# Side-chain chemistry of a nanobody against a peptidase A2 domain protein

This site on a peptidase A2 domain-containing protein from Leptolyngbyaceae poses a mixed chemical problem. Its strands expose nonpolar side chains among polar ones, and its loops carry several acidic groups. A binder has to cover the nonpolar surface while compensating polar groups for the water they lose.

Target sequence: MSSKSIYRLQRYGTLFILRAVVMGETEDSRVLRLLVDTGSSFTVLSATILREIGCQADLSTRKISIMAAGGMIQAPTLQVPSFHCLGQQVENFRAIALDLPFNPLVNGLLGVDFLDRCGAVIDIKKSEIRVQPE

Starting nanobody (VHH) sequence: QVQLVESGGGSVQPGESLRLSCQASGRIFTFNGMAWYRQAPGKQRELVARIFLAGSTKYGDSAWGRFTISRDNTRNTVYLQMTSLNVEDTAVYYCNGFIINDPDNLTITRYWGRGTQVTVSS

Predicted starting complex, target first:
């Protein structure tokens, strides 16, 4: 049970970045830098990093339509065994597996699906995010 | 310091069962995950089973259907119930635990036990 409710965001120009941990199927784990993105309904994690930890798409992988810069695309969703972010560990977390062109600053996006889960309040002026503990 | 101590190993005949236990001691956080690995002579260490804090599990190929992992989060203890043992299960079994330390969201600490021998022979 976590008592921490306020997390500092790294500010890079107008972008807010935080870190998360993902554990994959090969027992490897990675620390990811994620852009806090209220414009994304779904959390997006680097497909390359997910592959390196044993999480990759195959023919049976569920895909969804998302809006990208060039129009709608189909992107795979993958379950990762564990995703830890903002004091919460989520088992069997489903995320979009996609590499984004603004690498190397970030390895994905933290979307509204996760932000809503933790009751997030983003304080732009303080570069902080407040969550409900647990 | 945190120490993991395995117990329950020993010698058995093919077809028999064993239950391994691993107890954490020292200054303890609740582990984000705990696991059993094994290493037979001349082979690479392999995952036997893993269990996360909320109870989700993964089993290695050799354990599928025969072994069951469980944990008692209040005592930081993980168990491995092994059934239908065969000679290929002879190995040293190691307990593993990990903690995601989160004052700044980014350190992962892994702990290993010293291992317990399981020998299956007729």
């Amino acid at each position: 049970m976590s008592s921490k409710s306020i997390y500092r965001l790294q500010r890079y120009g107008t972008l807010f970045i935080l870190r998360a941990v993902v554990m994959g199927e090969t027992e490897d784990s990675r620390v990811l830098r994620l852009l806090v993105d209220t414009g994304s309904s779904f959390t997006v994690l680097s497909a390359t990093i997910l592959r390196e930890i044993g999480c990759q798409a195959d023919l049976s992988t569920r895909k969804i339509s998302i809006m990208a810069a060039g129009g709608m695309i189909q992107a795979p969703t993958l379950q990762v065994p564990s995703f830890h972010c903002l004091g919460q560990q989520v088992e069997n977390f489903r995320a979009i597996a996609l590499d984004l062109p603004f690498n190397p600053l970030v390895n994905g996006l933290l979307g509204v699906d996760f932000l809503d889960r933790c009751g997030a309040v983003i304080d732009i002026k303080k570069s902080e995010i407040r969550v409900q503990p647990e | 310091q945190v120490q993991l101590v395995e117990s329950g190993g020993g010698s058995v005949q093919p077809g028999e069962s064993l239950r391994l236990s691993c107890q954490a001691s020292g200054r303890i956080f609740t582990f984000n995950g705990m696991a059993w690995y094994r290493q037979a002579p001349g082979k690479q260490r392999e995952l036997v089973a893993r269990i996360f804090l909320a109870g989700s599990t993964k089993y290695g190929d050799s354990a599928w259907g025969r072994f069951t992992i469980s944990r008692d989060n209040t005592r930081n203890t993980v168990y491995l119930q092994m059934t239908s043992l065969n000679v290929e299960d002879t190995a040293v079994y190691y307990c593993n635990g990990f903690i995601i330390n989160d004052p700044d969201n980014l350190t992962i600490t892994r702990y290993w036990g010293r291992g317990t021998q399981v020998t299956v022979s007729s």

All structures, and the effect of every edit, come from computational prediction rather than measurement. Numbering is sequential along each chain, not by an antibody scheme. Each round edits the working design, the best so far, and only predicted improvements are carried forward.

## Round 1: P to V at position 103

The takeaway for P to V at position 103, in CDR3, is that predicted binding holds steady. Both residues hydrogen bond to target K4 through the backbone, which may explain why the side chain matters little here.

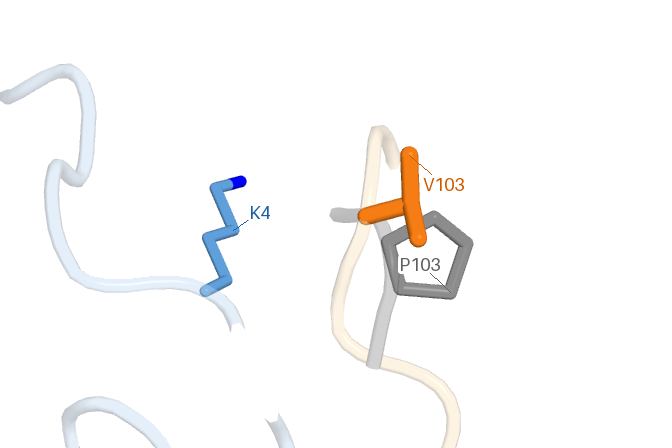
P to V at position 103 beside target K4, with the old side chain gray, the new one orange and the target blue. Dashes in these pictures mark polar contacts in a single prediction; some don't hold up in repeat predictions, and the text doesn't count them.

## Round 2: R to K at position 50, K to Y at position 58

Taken together, these CDR2 edits appear neutral for predicted binding. Salt bridges to target E27 and E25 disappear. Instead, binder K50 hydrogen bonds to the backbone of target G24 and T26, while binder Y58 rests against target E25 and P81 and bonds to N92. The new contacts plausibly offset the lost ones.

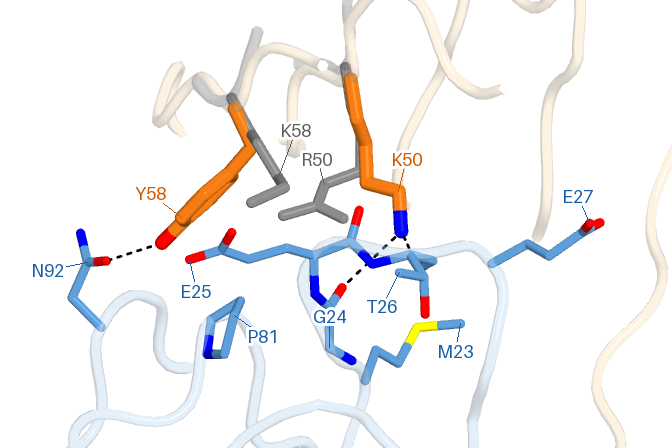
R to K at position 50 and K to Y at position 58, with target G24 through E27, P81 and N92.

## Round 3: S to E at position 56

Introducing S to E at position 56, in CDR2, sharply decreases predicted affinity. The serine hydrogen bonds to target E91 through both backbone and side chain. The variant cannot be placed reliably, but a longer, negative side chain may crowd and repel E91.

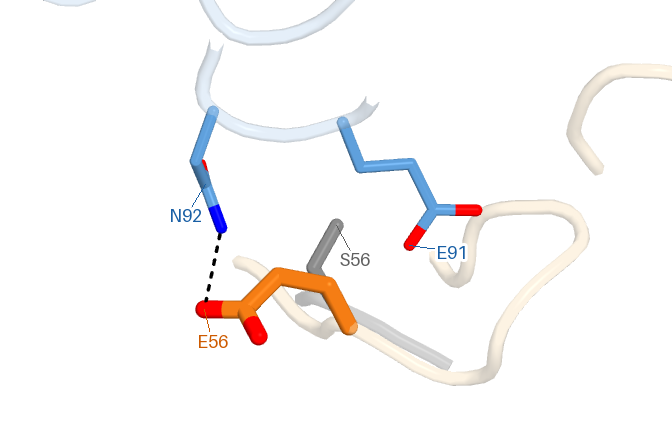
S to E at position 56, with target E91 and N92.

## Round 4: L to G at position 53

The L to G edit at position 53, in CDR2, compromises predicted affinity. The leucine backbone hydrogen bonds to target E91, whereas the variant yields no dependable binding arrangement. Glycine could make the same bond, so the cost may lie in a more flexible loop.

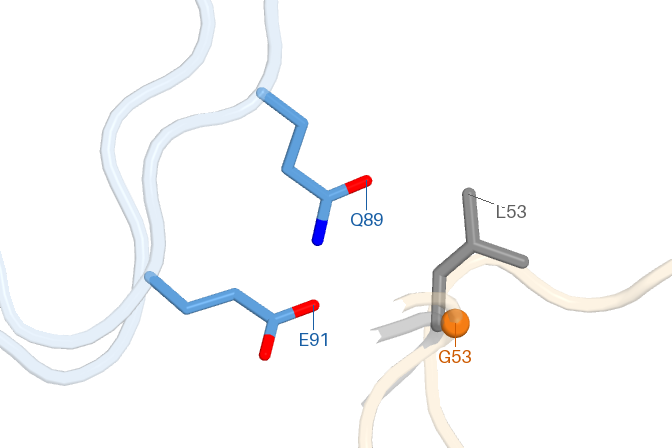
L to G at position 53, with target Q89 and E91.

## Round 5: F to L at position 98

The verdict on F to L at position 98, in CDR3, is improved predicted binding, and the edit is kept. Both side chains lie against target M23. Elsewhere, binder R50 gains a hydrogen bond to the target G24 backbone and binder K58 settles against target E25 and P81, while binder Y37 and R110 lose bonds to target E27. The smaller leucine may let the interface reseat.

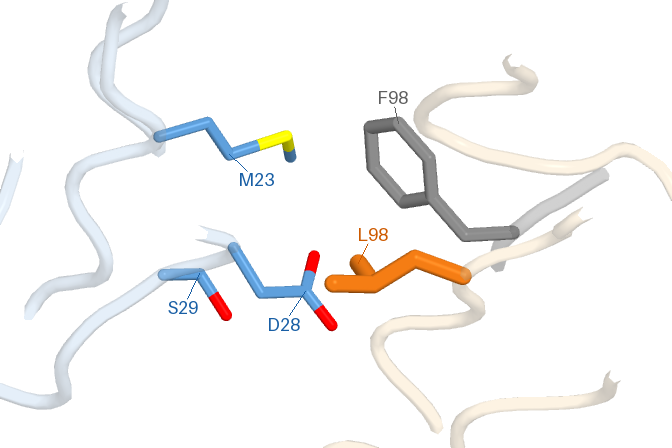
F to L at position 98, with target M23, D28 and S29.

## Round 6: L to H at position 53, D to G at position 104

For this pair, the takeaway is that predicted binding deteriorates. Binder H53 retains the backbone bond to target E91 but loses leucine's contact with target M1. In CDR3, glycine removes the salt bridge from binder D104 to target K4. Either loss could be responsible.

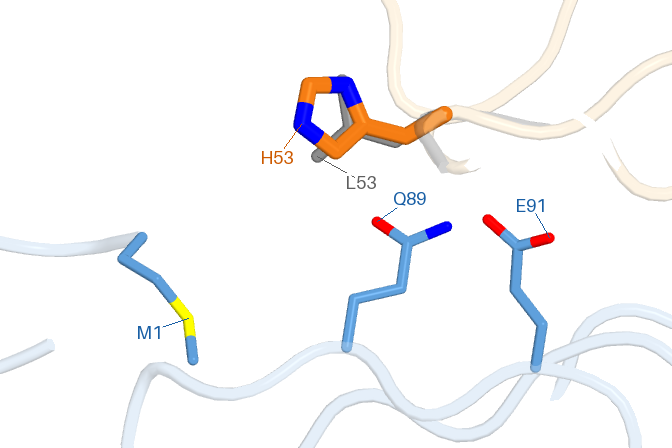
L to H at position 53, with target M1, Q89 and E91.

## Round 7: S to H at position 56, D to W at position 104

Taken together, these edits are predicted to disfavor binding strongly. Binder H56 preserves the bonds to target E91 and adds one to N92, while binder W104 trades the salt bridge with target K4 for contact with R8. Added bulk or the lost charge pair may outweigh the new contacts, but neither edit is isolated.

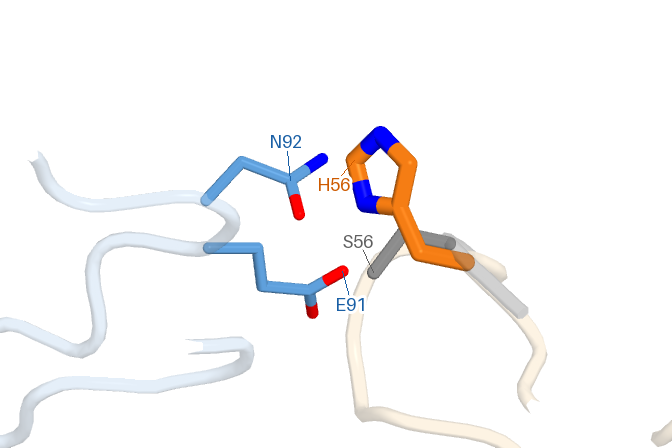
S to H at position 56, with target E91 and N92.

## Round 8: A to T at position 54, R to K at position 110

Introducing these edits greatly decreases predicted affinity. Beforehand, binder A54 in CDR2 touches target E91 and bonds to it through the backbone. Binder R110 in CDR3 forms a salt bridge with target D28 and a hydrogen bond with S29. The variant's placement is too uncertain for contacts to explain the drop.

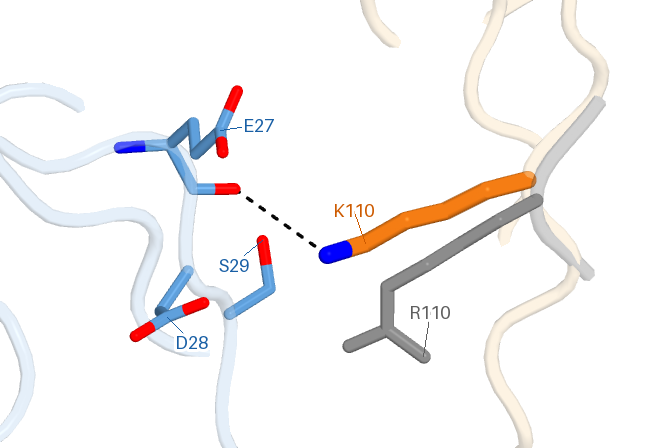
R to K at position 110, with target E27, D28 and S29.

## Round 9: P to V at position 103, R to Y at position 110

These CDR3 edits boost predicted affinity, and both join the working design. Binder V103 loses proline's contact with target Y7. Binder Y110 gives up the salt bridge but still leans on target D28 and bonds to the S29 backbone. Binder D102 and L106 gain contacts with target H84 and V31, respectively. Valine's neutrality in round 1 hints that tyrosine contributes, although that comparison uses an earlier design.

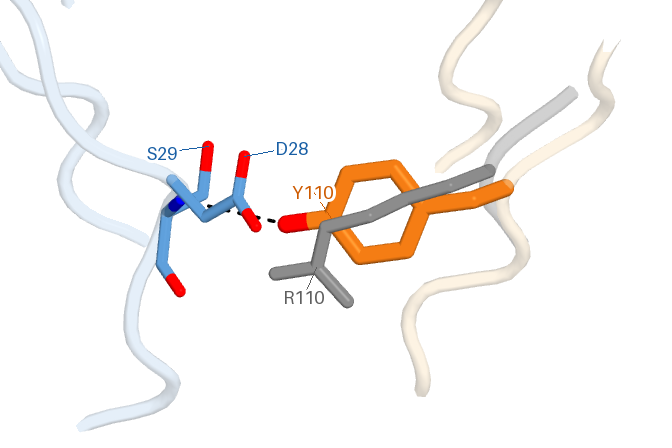
R to Y at position 110, with target D28 and S29.

## Round 10: R to H at position 50, G to D at position 55

The verdict on this CDR2 pair is reduced predicted binding. Binder R50 hydrogen bonds to the target backbone at G24 and E27, whereas the shorter histidine bonds at T26. Position 55 only grazes target E91 before and after. Lost reach, or a new negative charge near E91, could account for the decline.

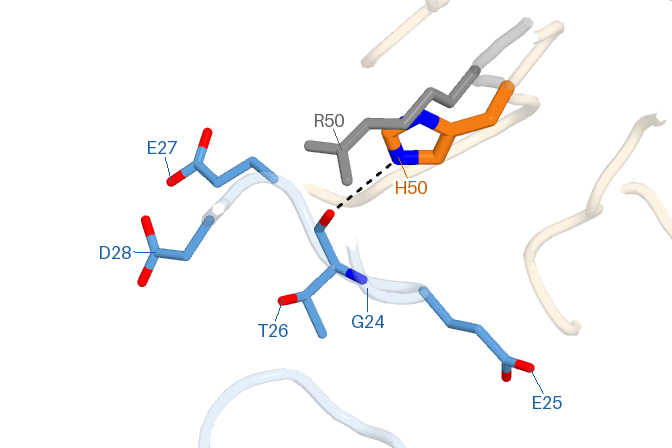
R to H at position 50, with target G24 through D28.

## Round 11: L to I at position 106

The takeaway for L to I at position 106, in CDR3, is essentially steady predicted binding. Both isomers cover target R19, A20, V21 and V31, suggesting that this patch accepts either branching pattern. A new hydrogen bond from binder N105 to target R19 brings no evident benefit, and leucine stays.

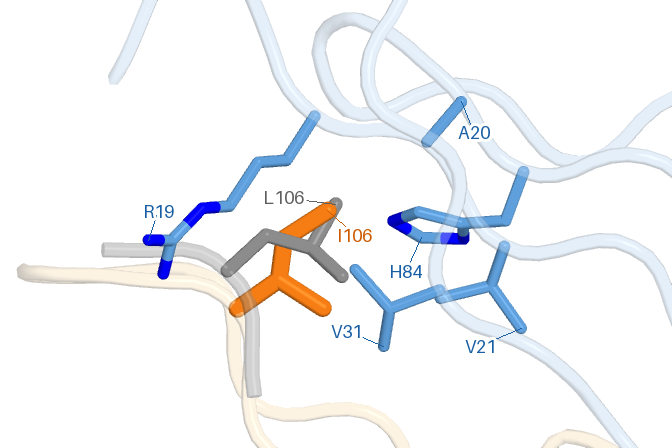
L to I at position 106, with target R19, A20, V21 and V31.

## Round 12: A to Y at position 54

Taken on its own, A to Y at position 54 is predicted to favor binding, and it is carried forward. Tyrosine maintains alanine's contacts with target E91, extends across Q89 and E134, and hydrogen bonds to E134. Binder G55 also gains a backbone bond to target E91. A ring with a hydroxyl tip seems well suited to covering this polar surface.

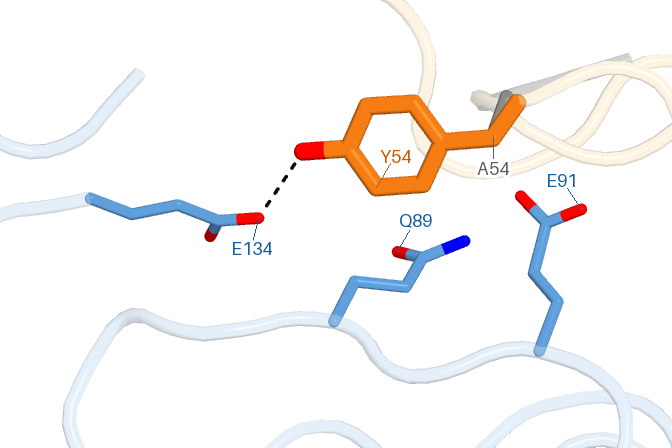
A to Y at position 54, with target Q89, E91 and E134.

## Round 13: L to I at position 53, I to F at position 100

Introducing this pair decreases predicted affinity. Binder position 53 shifts its packing from target Q89 to M1. In CDR3, F100 still covers target V21 and H84 and also reaches Q89. Binder R50 gains a salt bridge to target E27 but loses its bond to G24, and binder D102 loses its bond to target K4. Either change of shape may disturb the wider fit.

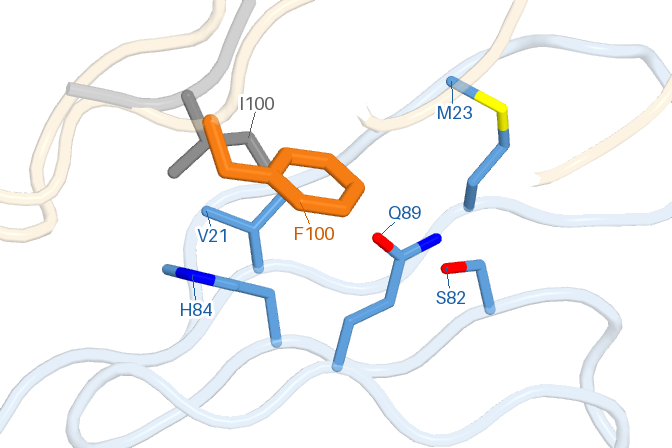
I to F at position 100, with target V21, H84 and Q89.

## Round 14: I to H at position 100

The I to H edit at position 100 severely compromises predicted affinity. Histidine still touches target V21 and H84 and adds a hydrogen bond to H84. However, binder D102 loses its own bond to that residue, and binder R50 and V103 lose bonds to target G24 and K4. A polar ring may suit the surface around V21 poorly and compete with binder D102.

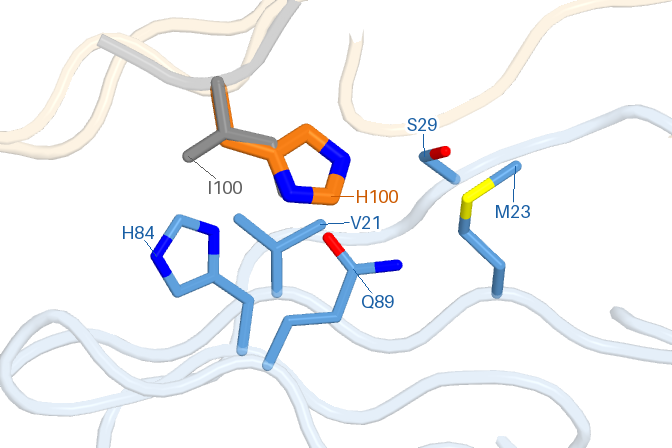
I to H at position 100, with target V21, M23 and H84.

## Round 15: D to T at position 102

The verdict on D to T at position 102, in CDR3, is reduced predicted binding. The backbone bond to target K4 survives, but threonine merely rests against target H84, where aspartate makes a hydrogen bond. This suggests that the carboxylate is the better partner for the histidine.

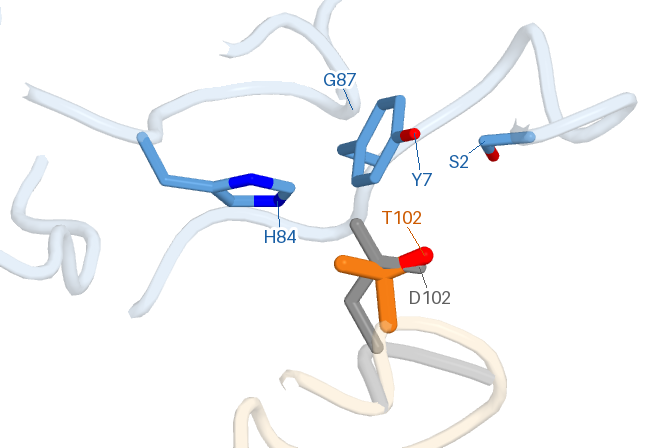
D to T at position 102, with target S2, Y7, H84 and G87.

## Round 16: S to A at position 56

The S to A edit at position 56 leaves predicted affinity about the same, so serine stays. Alanine loses the side-chain hydrogen bond to target E91 but retains the backbone bond and packing, while binder I100 and D102 gain contacts with target M23 and G87. Alongside rounds 3 and 7, this suggests that small size matters more than the hydroxyl.

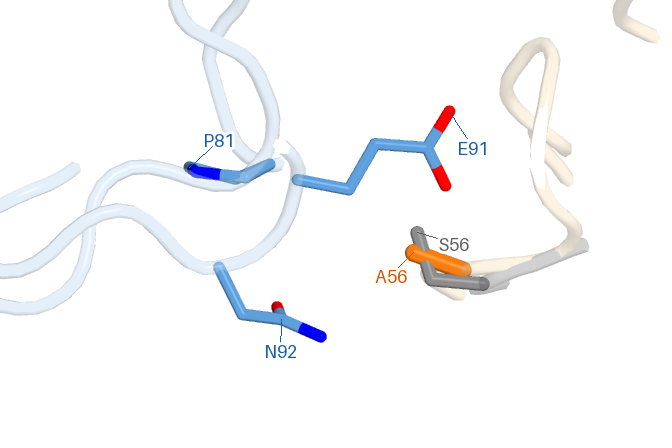
S to A at position 56, with target P81, E91 and N92.

## The final design and what the target favors

The best design comes from round 12 and combines A to Y at position 54, F to L at position 98, P to V at position 103 and R to Y at position 110. It is predicted to bind far better than the start, with moderate confidence in the modelled interface.

Final sequence: QVQLVESGGGSVQPGESLRLSCQASGRIFTFNGMAWYRQAPGKQRELVARIFLYGSTKYGDSAWGRFTISRDNTRNTVYLQMTSLNVEDTAVYYCNGLIINDVDNLTITYYWGRGTQVTVSS

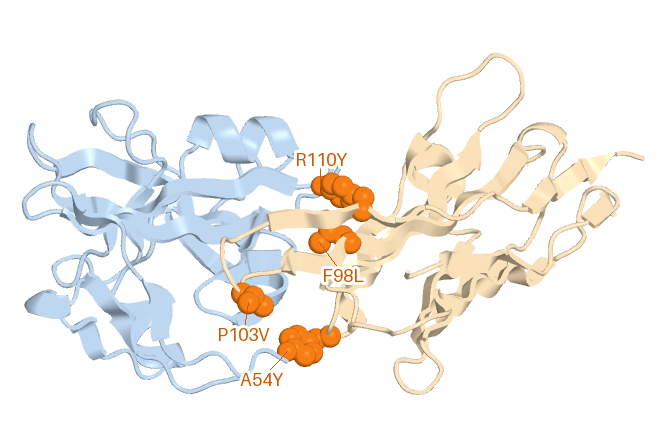
The final complex, with the target pale blue, the binder pale orange and side chains that differ from the start as orange spheres.

The predictions favor a CDR2 whose backbone, from positions 53 to 56, hydrogen bonds to target E91, with leucine at 53, tyrosine at 54 reaching target E134, and a small residue at 56. They also favor nonpolar cover for the strands: binder F52 and L98 on target M23, and binder I100, I108 and either leucine or isoleucine at 106 around target V21. Among the polar partners, aspartate at 102 suits target H84, and tyrosine at 110, adopted together with valine at 103, bonds to target S29. Salt bridges to the acidic loop appear replaceable.

The predictions disfavor glycine at binder position 53, glutamate at 56, histidine at 100 and threonine at 102. Removing the aspartate at 104 also warrants caution, although that evidence comes only from paired edits.